User: The target is a DUF5615 domain-containing protein from the Terrabacteria group.

Target sequence: MRFLVDENTGVTVARWLREQGYEVFSVYEQARGIDDDTIIQKAFDENWILITSDKDFGEKVYRDKYPHRGVILLRLENERSANKIYILQQVLEQHKEQLADSFVVVTETQIRFARIR

Starting minibinder: QYSPEFGRYLRQAIRLFARQLEKLSEEKRATVAARIMQRLLENPDASNEEDDALLLEGYDEIDRAAQ

A model of the two together, with the target as the first chain:
Amino acid sequence: MRFLVDENTGVTVARWLREQGYEVFSVYEQARGIDDDTIIQKAFDENWILITSDKDFGEKVYRDKYPHRGVILLRLENERSANKIYILQQVLEQHKEQLADSFVVVTETQIRFARIR
Amino acid sequence: QYSPEFGRYLRQAIRLFARQLEKLSEEKRATVAARIMQRLLENPDASNEEDDALLLEGYDEIDRAAQ
């Protein structure tokens, strides 16, 4: 599995995912400042599961039916990086094989697969 | 005393580093872990960006100590 981590999600998340053995593209490290349309196009073309903490970007992708290879939208009350990682660890432990091509909304209390519409 | 939310965060941060700290000798592990914890405790109100930088510094310190 390959993850594209957006700028707002942060570089510590990207580093942790690499240490778990995943291939990771970090917008913060490798392409700081690129726009949302470029990010989602890259994720689709190069087969990345997008991880984003940006509610507006995530909702745009879902609402406007952008092609994607999977999206994890983090909607956390505590946006500190160790909390993001703790939550992502739960997502990977419980749902790893279901993440590809899925739109997943994650809070501290729920992991929810959005319907394809 | 720290808020329950910050205490919970500190426990998450300790777990984050646990696997990486196992790469160190027991003496280095205790020293590096204590320094990482101290920096987090000194910054209970860190912004998300500041917090990310503190955690990155922790990773880098562990990597240097493991060399």

None of these binders has been made or tested, so every structure and binding effect is a prediction.

Is the binder swap R15Q expected to raise or lower affinity?

Advisor: It is expected to do neither. Binder position 15, on helix 1, only grazes the target's Y86 as either arginine or glutamine, which suggests its charge matters little here. The binder's D52 loses a hydrogen bond to the backbone of target V11, at no apparent cost. The starting design remains the parent sequence, on which the next step builds.

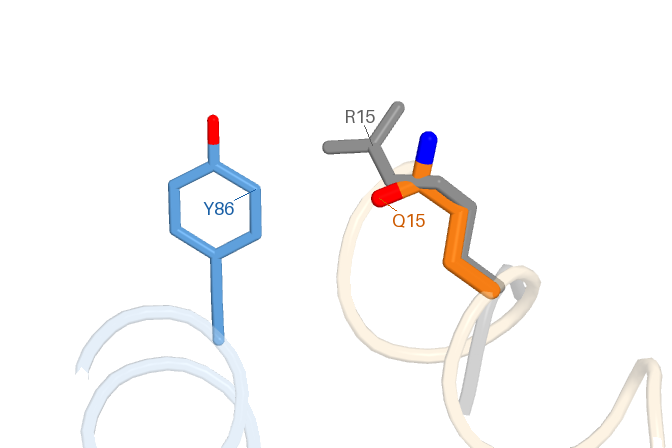
R15Q beside target Y86, with the old side chain in gray, the new one in orange and the target in blue. The close-ups each come from a single predicted structure, whose polar contacts are dashed; a bond that most other predictions lack is treated as absent in the text.

User: Might the Q20H+D51G variant bind more poorly?

Advisor: Yes, poorer binding is expected. In the parent sequence, Q20 hydrogen-bonds to the target's E19, while D51 on helix 3 forms a salt bridge with target R80 and a hydrogen bond to the backbone of target S81. The variant cannot be placed reliably. Glycine removes the carboxylate and may loosen the helix, but either swap could be responsible, and neither is kept.

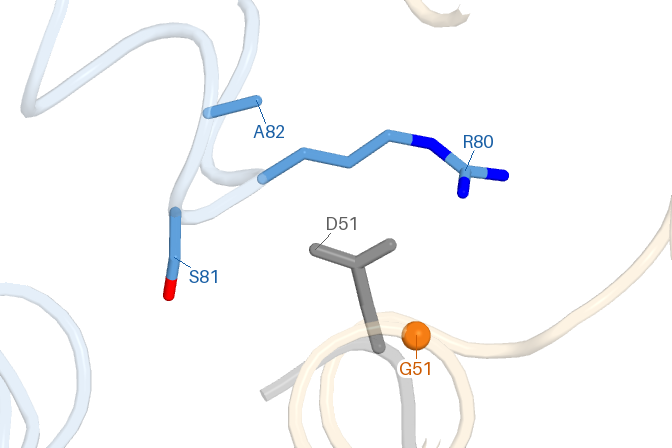
D51G with target R80, S81 and A82.

User: Does the L55R variant bind more tightly than the parent sequence?

Advisor: No, predicted binding is weaker. The binder's L55 rests against target T12, S81 and A82, and no dependable arrangement emerges with arginine. A long, charged side chain probably fits badly against these small, neutral residues. Leucine stays.

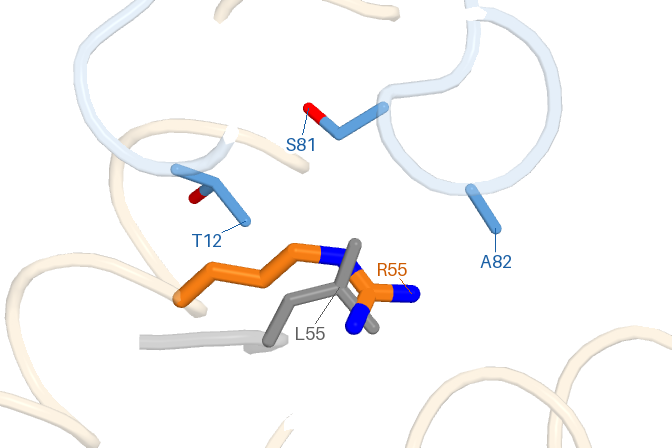
L55R with target T12, S81 and A82.

User: Would you expect Y9F+D51Q to help the binder engage the target?

Advisor: No, it is expected to hinder engagement. The binder's Y9 lies against target R80 and A82 and hydrogen-bonds to the A82 backbone. Phenylalanine lacks the hydroxyl for that bond, and glutamine at binder position 51 lacks the charge to pair with target R80. Either loss might matter, though the variant's contacts are uncertain. Both swaps are dropped.

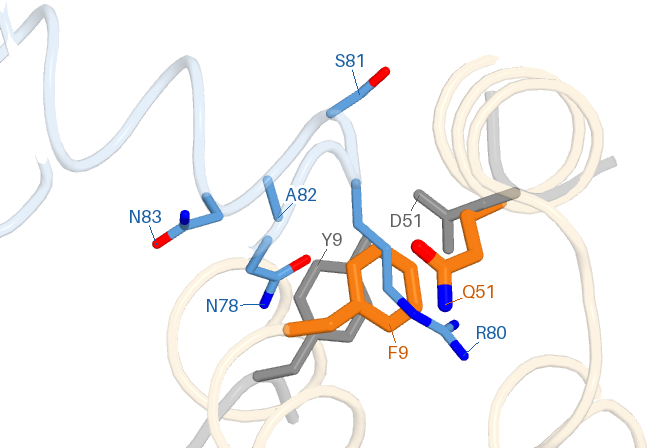
Y9F+D51Q overlaid on the parent's pose, with target N78, R80, S81, A82 and N83.

User: Is binding preserved, improved or reduced after Y9H?

Advisor: It is predicted to be greatly improved. The binder's H9 still leans on target R80 but gives up tyrosine's contacts with A82, so that backbone hydrogen bond appears dispensable. Elsewhere, binder E5 gains a salt bridge with target R80, binder Q12 meets target A82, and binder L56 meets target T12. The binder's F6 and D51 stop packing against target R80, and its N48 loses a hydrogen bond to target E79.

The smaller ring may let the helices settle more comfortably against the target. Y9H joins the parent sequence.

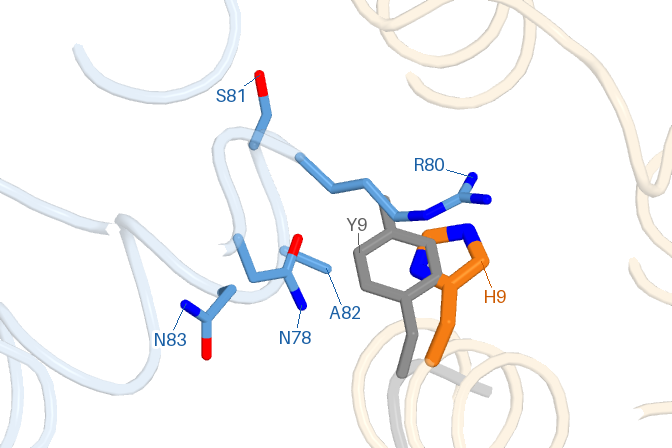
Y9H with target N78, R80, S81, A82 and N83.

User: Should L16M+L56Q enhance affinity or reduce it?

Advisor: A large enhancement is expected. At binder position 16, leucine touches target W16 and I85, whereas flexible methionine touches A82 and I85. At binder position 56, leucine's packing against target V11 and T12 gives way to glutamine's hydrogen bonds with T12 and R15. An amide plausibly suits these polar partners better than a hydrocarbon does.

The binder's R15 and R19 also come to rest on target Y86 and Q20 respectively, while its E5 loses the salt bridge to target R80 and its N48 leaves target E79. This step cannot divide the credit between the swaps, and both are carried forward.

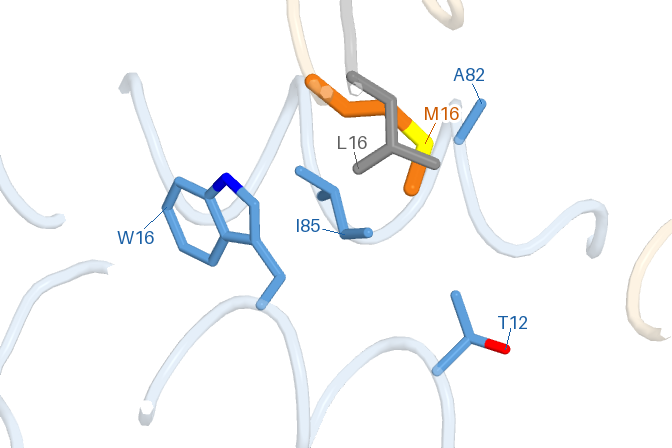
L16M with target T12, W16, A82 and I85.

User: Might H9F+Q56D weaken binding?

Advisor: Yes, far poorer binding is expected, and the variant has no trustworthy placement. Phenylalanine replaces the polar ring that sits against target R80. Aspartate could attract target R15, but it is shorter than glutamine and its side chain cannot donate a hydrogen bond, so it may fail to reproduce the links to T12 and R15. Either swap could be at fault, and the parent sequence keeps H9 and Q56.

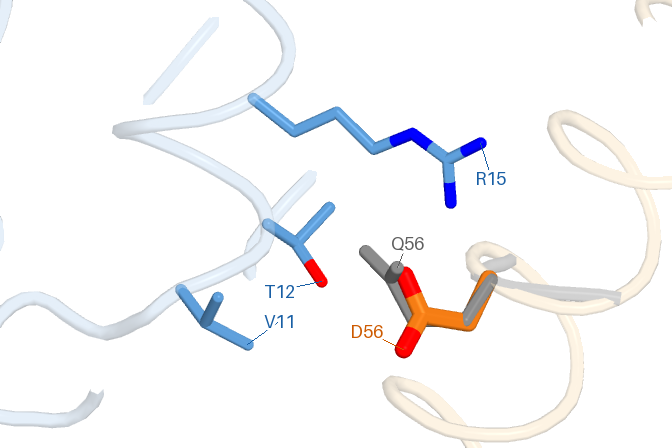
Q56D overlaid on the parent's pose, with target V11, T12 and R15.

User: Does Q20A make the binder hold on more tightly?

Advisor: Yes, it is predicted to bind more tightly. In the current parent sequence, Q20 touches target E19 without its earlier hydrogen bond, and alanine keeps that touch. The contacts do not explain the gain, although alanine generally favors a helix and has no flexible side chain to immobilize. Q20A is adopted.

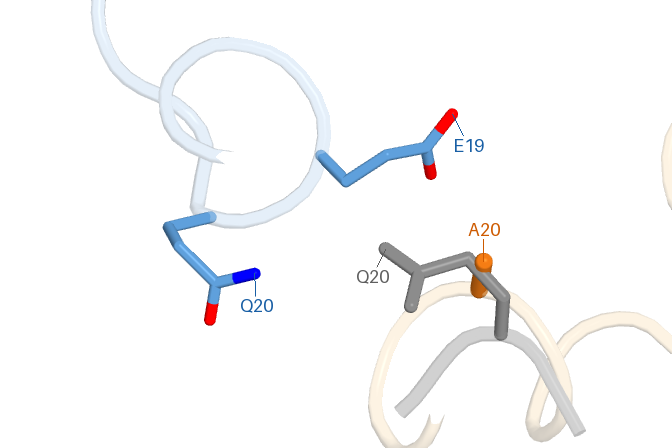
The binder's Q20A with the target's E19 and Q20.

User: Would A13L+M16E be likely to help engagement?

Advisor: No, it is predicted to hinder it severely. The binder's A13 only skims target A82, while its M16 covers A82 and I85. Where the variant would sit is unclear. Glutamate brings a charge to a nonpolar patch and leucine may crowd the same spot, but this step cannot separate those effects. Neither swap is retained.

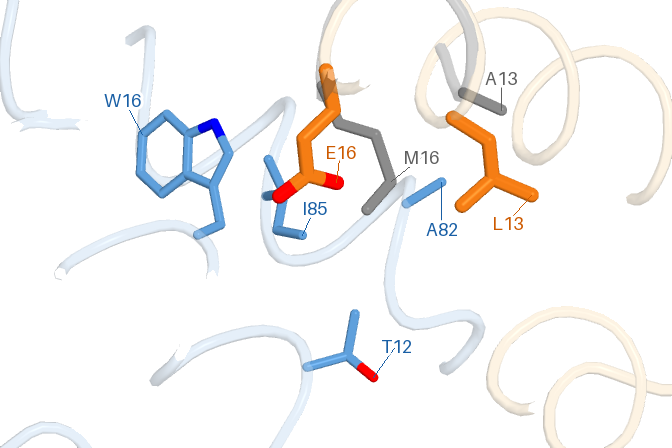
A13L+M16E overlaid on the parent's pose, with target T12, W16, A82 and I85.

User: Does H9Y+Q56A preserve, improve or reduce binding?

Advisor: Computed binding is sharply reduced. The binder's Y9 again touches target R80 and A82. Its A56 bonds to target T12 only through the backbone, with no link to R15. Binder Q12 loses its packing against target A82 and N83, along with its hydrogen bond to N83.

New contacts from binder M16, N48 and D52 to target T12, E79 and V11, respectively, apparently do not compensate. The result fits the earlier preference for histidine, perhaps because tyrosine displaces binder Q12, but losing the amide at position 56 may also contribute. The parent sequence stands.

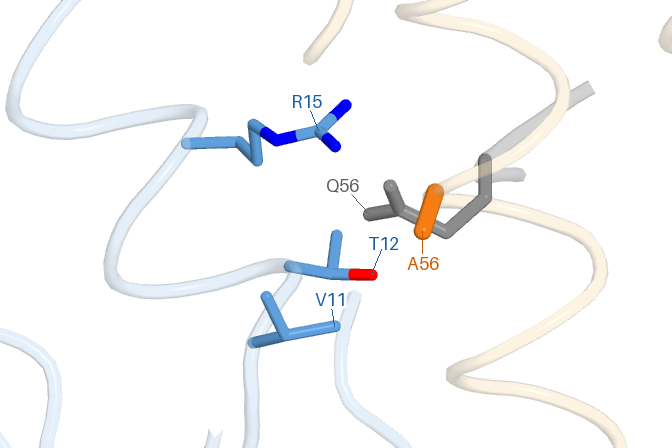
Q56A with target V11, T12 and R15.

User: Is Q12R expected to be affinity-enhancing or affinity-reducing?

Advisor: It is expected to be strongly reducing. The binder's Q12 nestles against target A82, N83 and Y86 and hydrogen-bonds to N83. Arginine keeps all of this except the packing against N83, but over on helix 3, binder Q56 loses its hydrogen bonds to target T12 and R15.

The backbone of binder A46 gains a hydrogen bond to target R80, and binder D63 moves away from the like charge of target E19, yet these changes seem insufficient. The longer side chain may shift the binder enough to spoil distant contacts. Q12 stays.

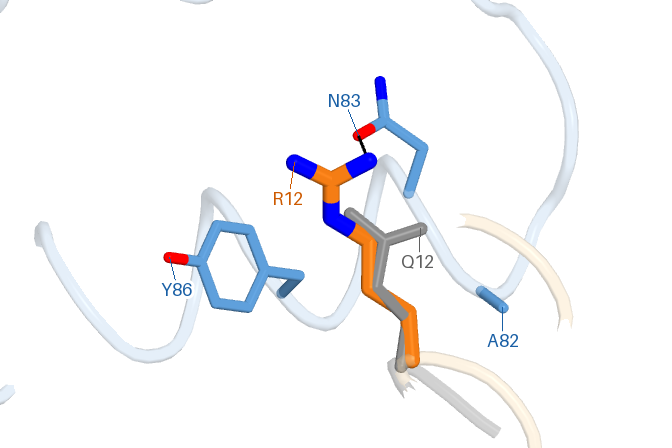
Q12R with target A82, N83 and Y86.

User: Might the Q56D+Y59E variant bind less well?

Advisor: Yes, much weaker binding is predicted. In the parent sequence, Q56 bonds to target T12 and R15, and Y59 lies across target R15 and E19. No clear binding geometry emerges for the variant. Besides shortening residue 56, the pair removes an aromatic surface and puts negative charge near target E19, any of which could hurt. Both swaps are set aside.

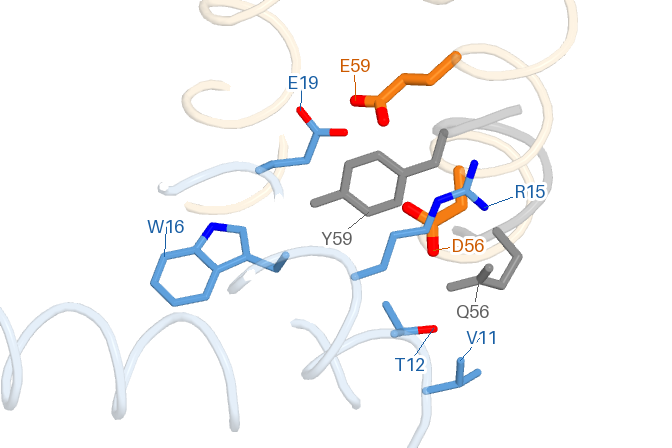
Q56D+Y59E overlaid on the parent's pose, with target V11, T12, R15, W16 and E19.

User: Does D60Y give tighter binding than the parent sequence?

Advisor: No, modelled binding is far weaker. The binder's D60 forms a salt bridge with target R15, which a bulky, neutral tyrosine cannot replace. That loss is a likely cause, though the new contacts cannot be assigned. D60 is kept.

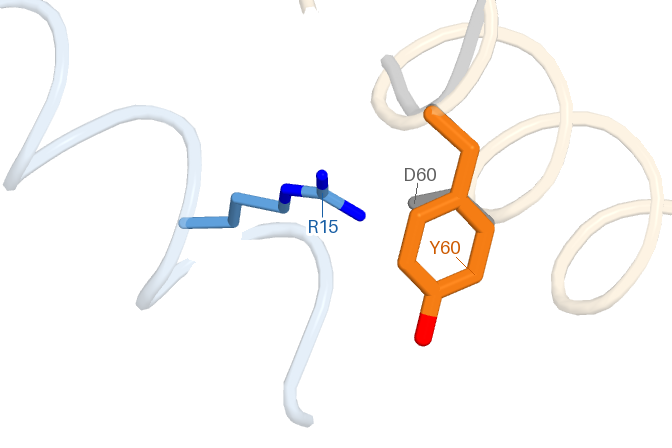
D60Y overlaid on the parent's pose, with target R15.

User: Would you expect K23Y+A46V to aid engagement?

Advisor: No, engagement is expected to suffer badly. The binder's K23 makes a salt bridge with target E19, and its loop residue A46 just brushes target R80. The variant's position is unresolved. Tyrosine removes the charge pair and branched valine might disturb the loop, so the blame cannot be assigned. Neither goes forward.

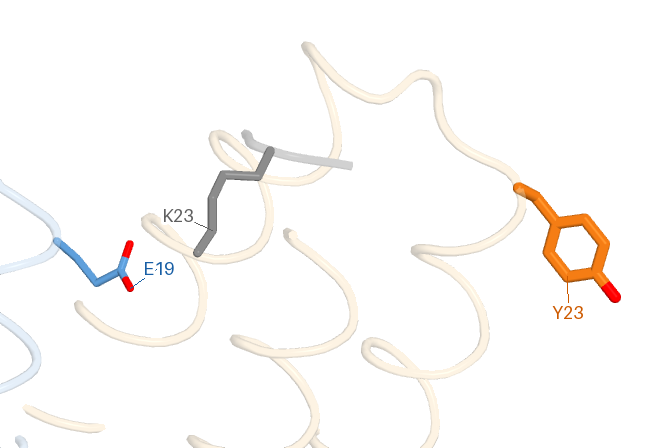
K23Y overlaid on the parent's pose, with target E19.

User: Following A20R+L55Q, is binding preserved, improved or reduced?

Advisor: It is predicted to be heavily reduced. In the parent sequence, A20 touches target E19 and L55 touches target T12, while the variant yields no reliable complex. Arginine could in principle pair with E19, but may be too bulky. Both polar replacements for binder L55 appear in poorer variants, which suggests a need for nonpolar packing, although this step does not isolate it. The parent sequence is unchanged.

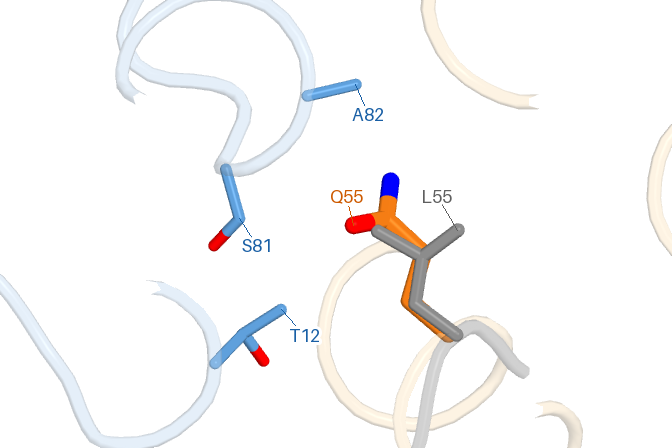
L55Q with target T12, S81 and A82.

User: Should A46E raise affinity or lower it?

Advisor: It is expected to lower it greatly, with no convincing placement on the target. The binder's A46 has only a glancing contact with target R80, so the contacts do not account for such a large effect. An opposite charge nearby is evidently no guarantee of a useful salt bridge. Alanine stays.

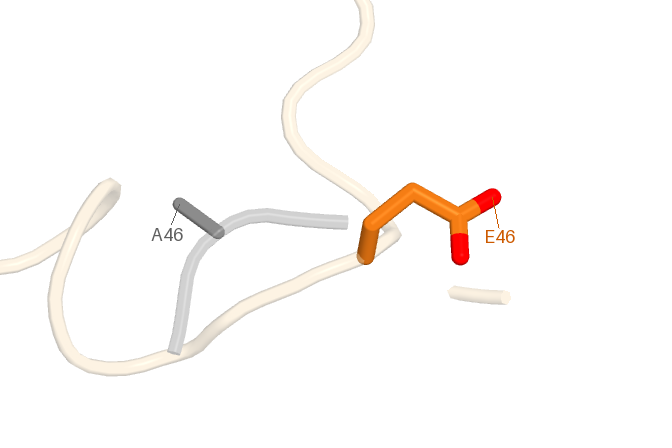
A46E overlaid on the parent's pose.

User: Which design comes out best overall?

Advisor: The design carrying Y9H+L16M+Q20A+L56Q, which is predicted to bind far better than the starting one and has a confidently modelled interface.

Its sequence: QYSPEFGRHLRQAIRMFARALEKLSEEKRATVAARIMQRLLENPDASNEEDDALLQEGYDEIDRAAQ

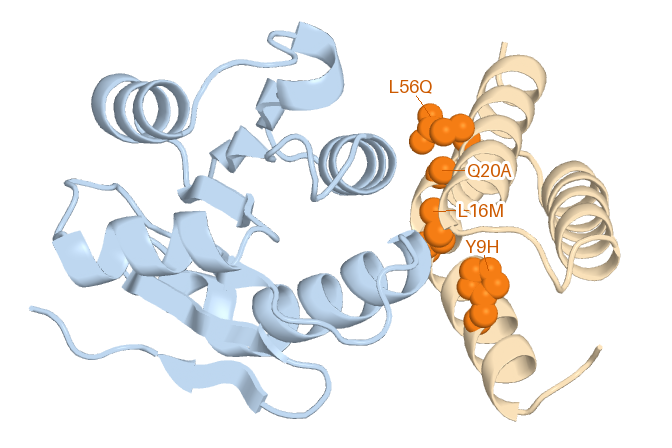
The whole final complex, with the target in pale blue, the binder in pale orange and the side chains that differ from the start as orange spheres.

User: What does this target want from a binder?

Advisor: On binder helix 1, the predictions favor histidine over tyrosine at position 9, against target R80, and glutamine at 12, against target A82, N83 and Y86. They also favor a nonpolar side chain such as methionine at 16, over target A82 and I85, with a small alanine at 20 and a positive lysine at 23 beside target E19.

On helix 3, they favor aspartates, with D51 pairing with target R80, D52 hydrogen-bonding to target T12 and S81, and D60 and D63 pairing with target R15. Among these, binder L55 offers nonpolar packing to target T12, Q56 offers an amide to target T12 and R15, and Y59 lays an aromatic ring across target R15 and E19.

Single swaps support the choices at binder positions 9, 12, 20, 55 and 60, while the others rest on paired swaps or contacts alone. The predictions argue against arginine at 12 or 55, tyrosine at 60 and glutamate at 46. Less certainly, they disfavor acidic residues at 16, 56 or 59 and removing the charge at 23 or 51.